The binder, a nanobody, covered a patch of strands, loops and helix edges on a PadR family transcriptional regulator from Nostocaceae.

Target sequence: MAKHQFLLSSLEQDLLTLLRSHNGFYGLEILNVINQVRSKYKIKLLTCGSLYTTLGRMETQNFITSISSKTEKTPRRRYYTISQSGEEALKLIEEYRDRLASWSK

Starting nanobody: QVQLVESGGGLVQAGGSLRLSCAASRSTFRINYSGWYRQAPGKQRELVADISRLGDTGYADSVKGRFTIARDNAKNTAYLQMNSLKPEDTAVYYCNAILNGQPGKELWGQGTQVTVSS

Backbone model:
Amino acid sequence: MAKHQFLLSSLEQDLLTLLRSHNGFYGLEILNVINQVRSKYKIKLLTCGSLYTTLGRMETQNFITSISSKTEKTPRRRYYTISQSGEEALKLIEEYRDRLASWSK
Amino acid sequence: QVQLVESGGGLVQAGGSLRLSCAASRSTFRINYSGWYRQAPGKQRELVADISRLGDTGYADSVKGRFTIARDNAKNTAYLQMNSLKPEDTAVYYCNAILNGQPGKELWGQGTQVTVSS
């Protein structure tokens, strides 16, 4: 697929920012870390539903990947890592914001 | 290339103990997630224990209370302490890991044999 979905939601940018530095979290760890930070800045806490919906979409878009830690019969946890495409998407957003900030006529 | 190196396997009597080590040698990238799997002859590979980025541990029901997983960040090494070993713990034990700075990639060791005799 082409890279036409260049713009990321605020939560998607937060997730890529976290995973760029801290690979190997499972979903509830991600939730806990983001909400600890959000609480310090008085930002509305992230729900499990919103997180997992967004992680699923980002994995489908190849911005993140995961491994499943499972027994023979039952998955236990999924551990998430940023993909190379995810790193590139985050860098592109950062560059875009820099160009807006430096805009001159 | 980063390699995972397992050690500590061997032959032990039932009721004994072994400590397996998994090191990410020749790498500046930290082990963030680590897991131990085992595979007995004729069986599928199964998760034994894992430890998350923040240190949360998980264990298969068959090893709870007998096995302990830990990570030593200074040595960039994960450990599986196996106590009260039983013949049914006999298997090849494999470590795997997700390293910081290795996008989209989990690594596996080559395995170490653990044999528990009666």
């Amino acid at each position: 697929m082409a890279k036409h979905q260049f713009l990321l939601s605020s939560l998607e940018q937060d997730l890529l920012t976290l995973l760029r530095s801290h690979n190997g979290f499972y979903g509830l760890e991600i939730l806990n870390v983001i909400n600890q930070v959000r609480s310090k800045y008085k930002i509305k806490l992230l729900t499990c539903g919103s997180l997992y919906t967004t992680l699923g979409r980002m994995e489908t878009q190849n911005f993140i990947t995961s491994i499943s830690s499972k027994t023979e019969k039952t998955p236990r946890r999924r551990y998430y890592t940023i993909s190379q495409s995810g790193e590139e998407a985050l860098k592109l957003i950062e560059e875009y914001r820099d160009r807006l900030a430096s805009w001159s006529k | 290339q980063v390699q995972l190196v397992e050690s500590g396997g061997g032959l032990v009597q039932a009721g004994g103990s072994l400590r397996l080590s998994c090191a990410a040698s020749r790498s500046t990238f930290r082990i963030n997630y680590s897991g131990w799997y085992r595979q007995a002859p004729g069986k599928q590979r199964e998760l034994v224990a894992d430890i998350s980025r923040l240190g949360d541990t998980g264990y298969a029901d068959s090893v709870k209370g007998r096995f302990t997983i830990a990570r030593d960040n200074a040595k960039n090494t994960a450990y599986l302490q196996m106590n009260s070993l039983k013949p049914e713990d006999t298997a090849v034990y494999y470590c795997n890991a997700i390293l910081n700075g290795q996008p989209g990639k989990e690594l596996w060791g080559q395995g170490t044999q653990v044999t528990v005799s009666s």

All structures and outcomes here were computed, and none was measured in an experiment. Residues were numbered sequentially along each chain, without an antibody scheme. Each candidate was made from, and compared with, the best design so far, called the reference. Mutated residues always belonged to the binder, and their contact partners to the target.

The first candidate was Tyr33→Met/Arg53→Gly/Gly58→Asp. In CDR1, Tyr33 had rested on target Ile67 and Tyr79. In CDR2, Arg53 had hydrogen-bonded to His22 and Gly24 and lain against Phe25, while Gly58 had grazed Arg77. Predicted affinity rose, and this became the reference. Met33 met Gly24 and Tyr79, Gly53 kept only faint contact, and Asp58 formed a salt bridge with Arg76. Binder Asp56 and Thr57 gained backbone hydrogen bonds to target Arg77. Better pairing with this basic loop may have contributed, although no mutation was isolated.

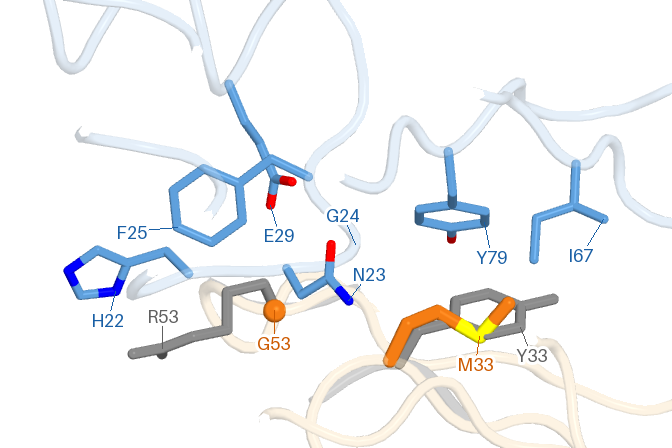
Arg53→Gly and Tyr33→Met, with old side chains gray and new ones orange, near target His22, Gly24 and Tyr79 in blue. The close-ups each come from a single predicted structure, whose polar contacts are dashed; only those that persist from model to model count as bonds in the text.

Ser52→Ala/Leu54→Glu/Asp56→Asn altered CDR2. Ser52 had sat against target Tyr26 and Tyr79 and hydrogen-bonded to Glu29, Leu54 had covered Phe25 and Glu29, and Asp56 had bonded to Tyr26 and paired with Arg77. The set was predicted to destabilize the complex. Ala52 lost the hydrogen bond, Asn56 lost the salt bridge, and Glu54 placed a negative charge beside Glu29, a plausible source of repulsion.

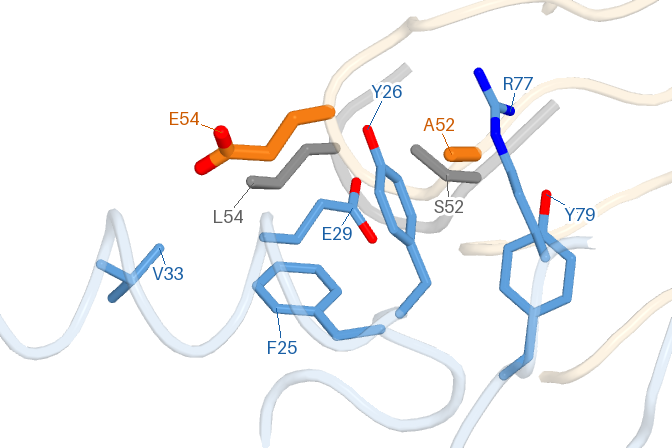
Ser52→Ala and Leu54→Glu beside target Phe25, Tyr26 and Glu29.

Leu54→Asn alone replaced the side chain lying over target Phe25 and Glu29. Predicted affinity held steady. Asn54 kept both partners, suggesting that a hydrophobic residue was not required.

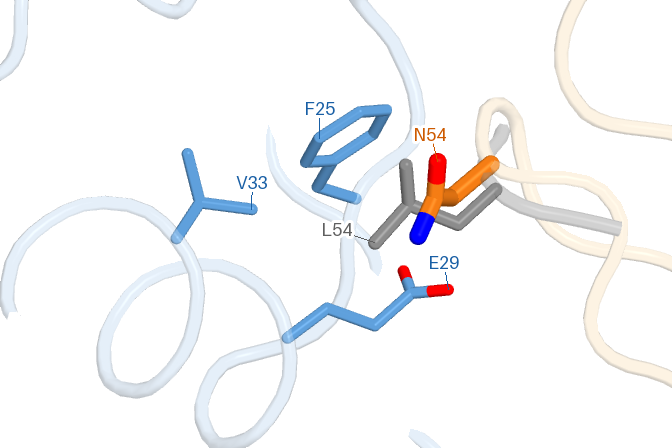
Leu54→Asn with target Phe25, Glu29 and Val33.

In Thr57→Val/Asn100→Ser, the threonine had made a backbone hydrogen bond to target Arg77, and the CDR3 asparagine had bonded to the backbone of Ser21 and Asn23. The expected effect was neutral. Val57 preserved its backbone bond, while Ser100 had no lasting contact, so the asparagine's bonds appeared dispensable.

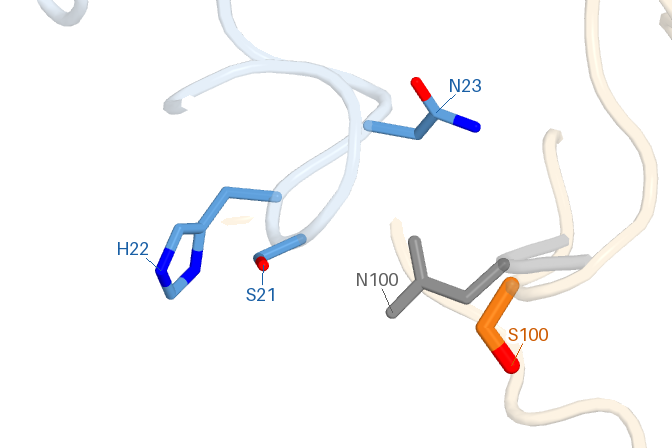
Asn100→Ser near target Ser21, His22 and Asn23.

Asp56→Met/Ile98→Arg/Gly104→Arg changed the partner of target Tyr26 and Arg77 along with two CDR3 residues. Ile98 had touched Asn23, Gly24 and Ile67, and Gly104 had bonded backbone to backbone with Ile82. Predicted affinity fell sharply. The binder could not be placed reliably, leaving new contacts unknown, but the long, charged arginines may have crowded the interface.

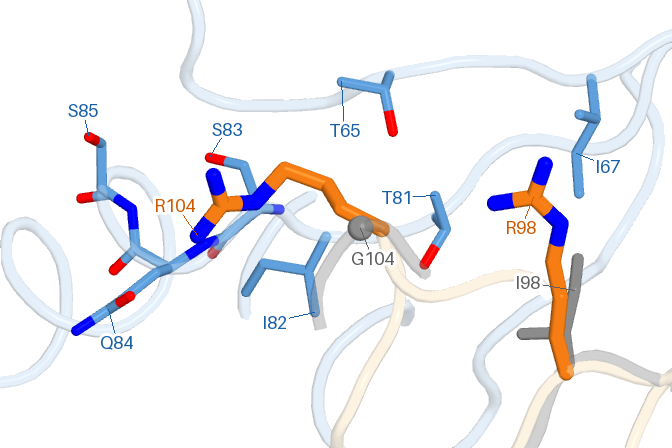
Gly104→Arg and Ile98→Arg, overlaid on the reference pose, near target Ile67, Thr81 and Ile82.

Asp56→Ser/Pro103→Gly/Glu106→Gln revisited the same aspartate. In CDR3, Pro103 had lain along target Ile82, Ser83, Gln84 and Glu87, and Glu106 against Ile67. Predicted stability was essentially unchanged. Ser56 hydrogen-bonded to Arg77, perhaps compensating for the salt bridge, Gly103 only skimmed the surface, and Gln106 stayed on Ile67.

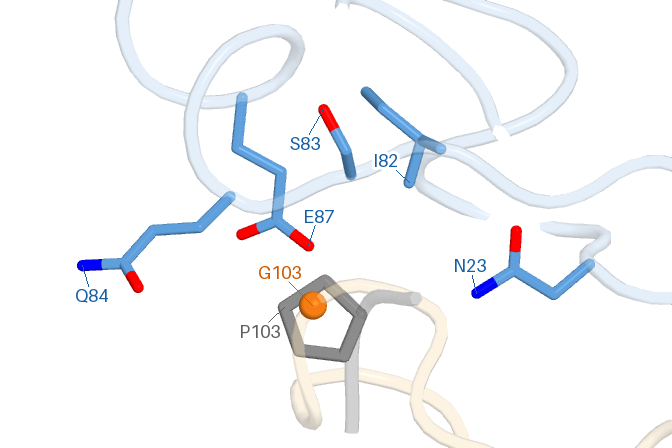
Pro103→Gly beside target Ile82, Ser83, Gln84 and Glu87.

Leu54→Val shortened the residue covering target Phe25 and Glu29. This mutation was expected to hurt. Val54 retained both partners and added a backbone hydrogen bond to Glu29, while binder Pro103 left target Gln84. The contacts did not explain the decline, though branching next to the backbone may have suited the loop poorly.

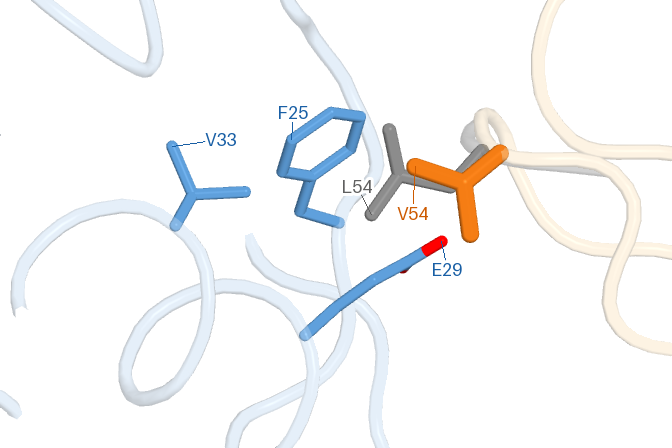
Leu54→Val with target Phe25, Glu29 and Val33.

Asp50→Asn/Ile51→Trp/Asp58→Thr followed, all in CDR2. Asp50 had hydrogen-bonded to target Ser69 and Tyr79, Ile51 had brushed Tyr79, and Asp58 had paired with Arg76. Severe destabilization was predicted, with no dependable binding geometry. Removing two acids near a basic loop, or inserting a bulky tryptophan, could have been responsible.

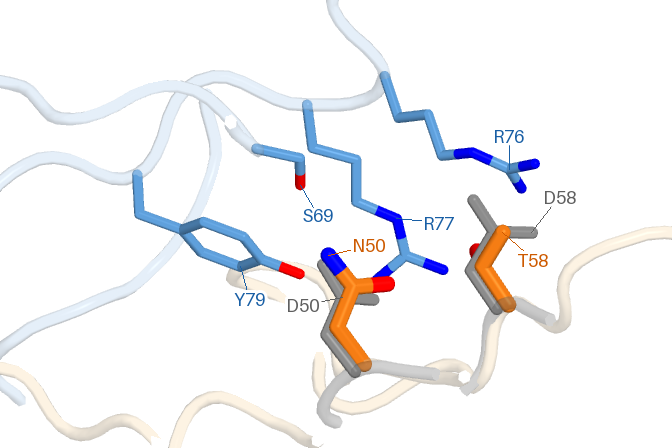
Asp50→Asn and Asp58→Thr, overlaid on the reference pose, near target Ser69, Arg76, Arg77 and Tyr79.

Ser52→Lys exchanged the small residue that lay against target Tyr26 and Tyr79 and bonded to Glu29. Predicted affinity dropped steeply, and no trustworthy arrangement emerged. Although lysine could in principle have paired with Glu29, the space beside the two rings was probably too tight.

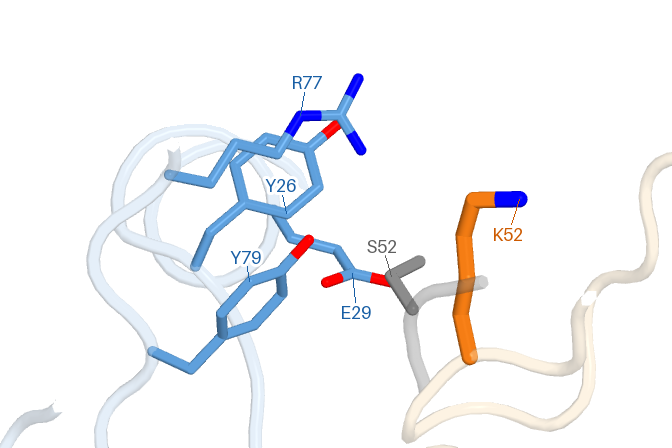
Ser52→Lys among target Tyr26, Glu29, Arg77 and Tyr79.

In Gly53→Ser/Asp56→Ala/Asp58→Asn, the glycine had hardly reached target Gly24, Phe25 and Glu29, and the aspartates had formed salt bridges with Arg77 and Arg76. Together the mutations were expected to hurt. Ser53 gained a hydrogen bond to the Gly24 backbone, but Ala56 merely leaned on Tyr26 and Asn58 made only glancing contacts. Loosening the hold on the basic loop at both positions may have outweighed the new bond.

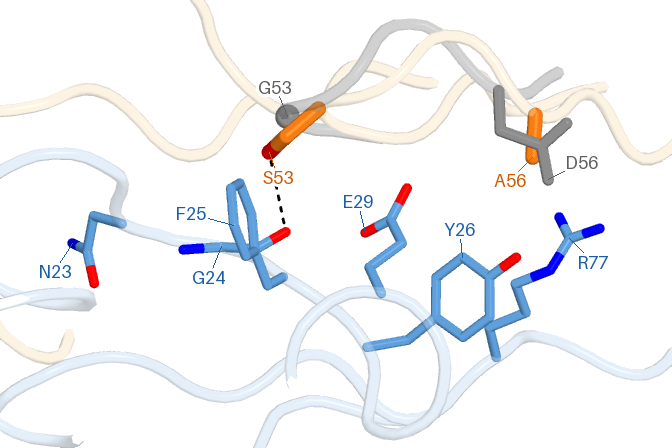
Asp56→Ala and Gly53→Ser near target Gly24, Tyr26 and Arg77.

Asp50→Tyr/Ser52→Leu replaced two residues that had touched target Tyr79, the former hydrogen-bonding to it and Ser69, the latter to Glu29. A large fall in predicted affinity followed, and the binder's position became uncertain. Added bulk and lost hydrogen bonds around Tyr79 were likely causes.

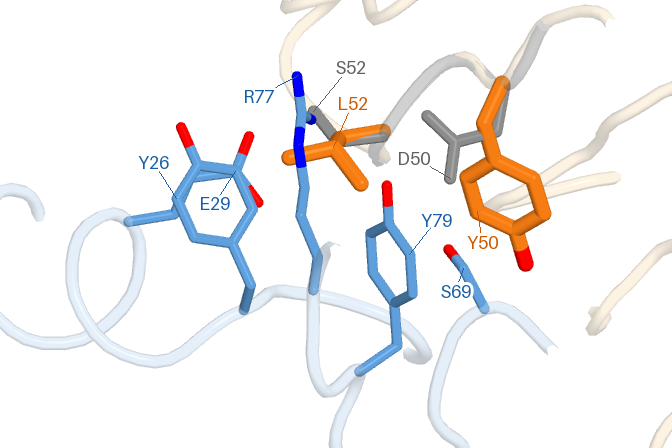
Ser52→Leu and Asp50→Tyr, overlaid on the reference pose, near target Tyr26, Glu29, Ser69 and Tyr79.

In Asp56→Asn/Ile98→Leu, the aspartate had engaged target Tyr26 and Arg77, and the isoleucine Asn23, Gly24 and Ile67. The pair was predicted to stabilize the complex and was carried forward. Asn56 gave up the salt bridge but kept the backbone bond to Arg77 and hydrogen-bonded to Glu29, while Leu98 settled on Ile67 and Thr81. Removing a negative charge near Glu29, a better fit against the strands, or both may have accounted for the gain.

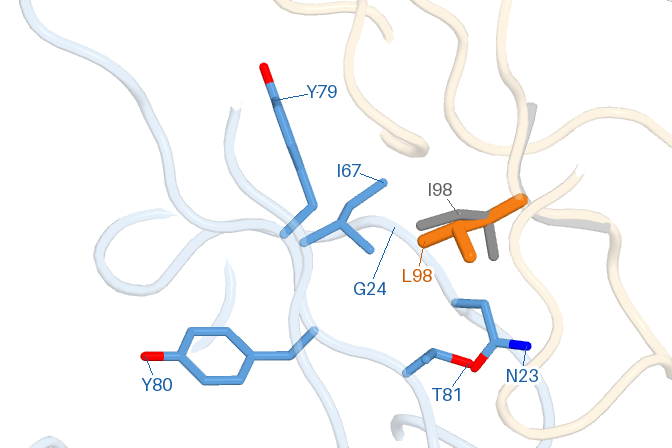
Ile98→Leu beside target Asn23, Ile67 and Thr81.

Asp58→Tyr/Gly104→Tyr came next. By then Asp58 only grazed target Arg77, while Gly104 still bonded to the Ile82 backbone. Predicted affinity fell. Tyr58 hydrogen-bonded to Thr74, but Tyr104 lost the Ile82 bond and scarcely reached Thr65. Binder Asp50 gained a salt bridge to target Arg77 as binder Asn56 lost its bond there, suggesting that the rings had shifted the interface.

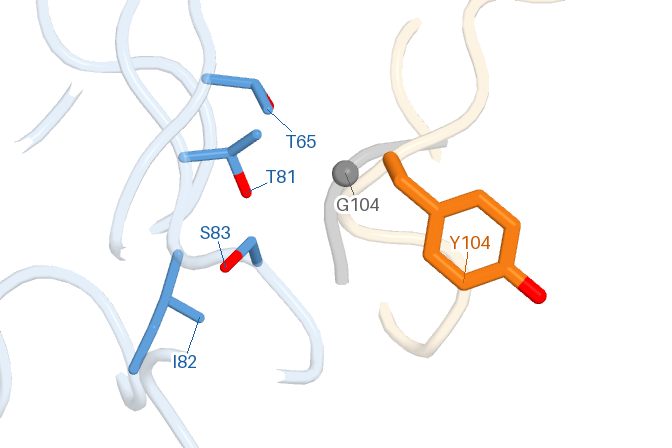
Gly104→Tyr near target Thr65, Thr81 and Ile82.

Asn32→Phe/Leu99→Phe/Gly104→Leu spanned CDR1 and CDR3. Asn32 had touched target Asn23, Leu99 had made a backbone hydrogen bond to it, and Gly104 had bonded to Ile82. The combination was expected to hurt badly. No reliable complex was obtained, so crowding by the larger side chains remained a conjecture.

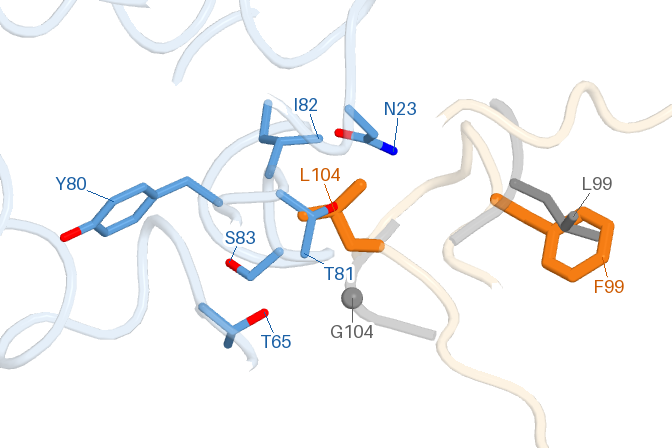
Gly104→Leu and Leu99→Phe, overlaid on the reference pose, near target Asn23, Thr65 and Ile82.

Met33→Tyr restored the starting residue where methionine had contacted target Gly24 and Tyr79. Predicted affinity rose, making this the new reference. Tyr33 lay against Ile67 and Tyr79, and its ring probably covered this hydrophobic patch better, although binder Asn56 lost its backbone bond to target Arg77. The first candidate may therefore have gained despite its methionine.

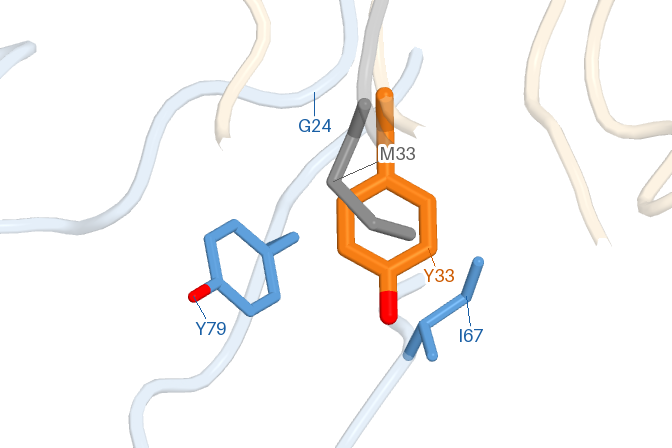
Met33→Tyr with target Gly24, Ile67 and Tyr79.

In Leu54→Gly/Asn100→Gln/Gln102→Ser, Leu54 had covered target Phe25 and Glu29, Asn100 had only brushed Ser21 and Asn23, and Gln102 had lacked a consistent partner. Little changed in predicted affinity, and the reference was retained. Gly54 made a backbone hydrogen bond to Glu29, Gln100 bonded to the Arg20 backbone, and Ser102 remained free. The new bonds may have offset the lost packing.

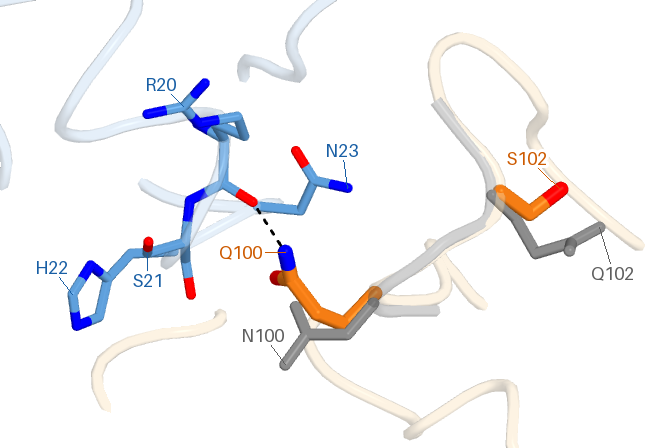
Asn100→Gln and Gln102→Ser near target Arg20, Ser21 and Asn23.

Gly104→Ser added a small side chain where the backbone had bonded to target Ile82. It was expected neither to help nor to hurt and was not kept. Ser104 lost that bond and made only light contacts, implying that the bond was not essential.

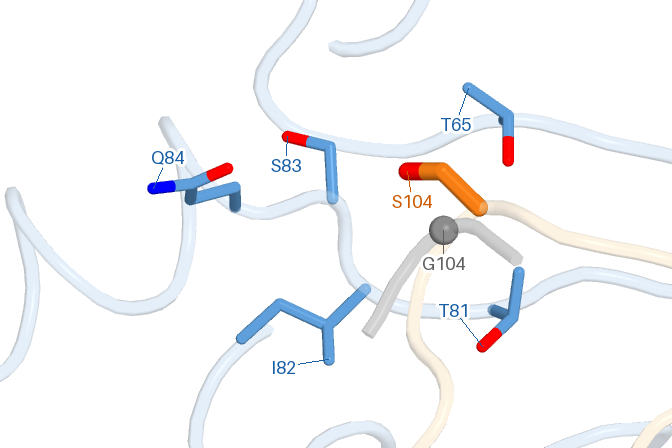
Gly104→Ser beside target Thr65, Ile82 and Ser83.

The best design overall carried Arg53→Gly/Asp56→Asn/Gly58→Asp/Ile98→Leu. Its predicted affinity was far above that of the start, and its interface was modelled with moderate confidence.

Final sequence: QVQLVESGGGLVQAGGSLRLSCAASRSTFRINYSGWYRQAPGKQRELVADISGLGNTDYADSVKGRFTIARDNAKNTAYLQMNSLKPEDTAVYYCNALLNGQPGKELWGQGTQVTVSS

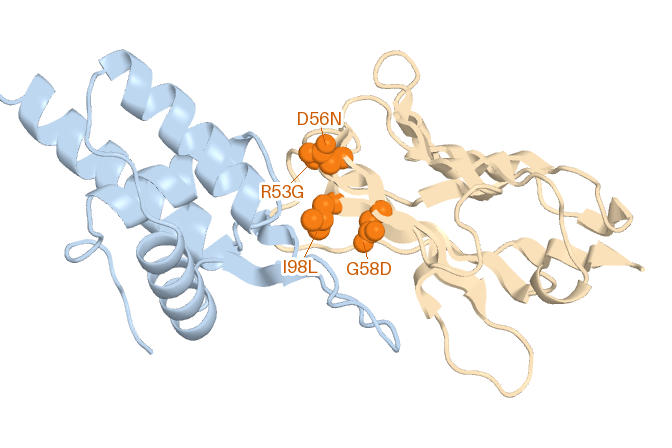
The whole final complex, with the target pale blue, the binder pale orange and side chains differing from the start as orange spheres.

Taken together, the predictions favored a close fit around target Tyr79 and Ile67, with an aromatic tyrosine at binder position 33, an aliphatic leucine at 98, and the small hydrogen-bonding residues Asp50 and Ser52. They also favored a neutral amide at binder position 56, near target Glu29, and an aspartate at 58, facing target Arg76 and Arg77. Of these preferences, only tyrosine over methionine at 33 and serine over lysine at 52 rested on single mutations. Binder positions 57, 100, 102, 103 and 106 tolerated the changes tried, and 54 accepted asparagine or glycine. The predictions disfavored valine at 54 and bulk at 52, as well as combinations that put an acid at 54, arginine at 98, or large side chains at 32, 50, 51, 99 or 104.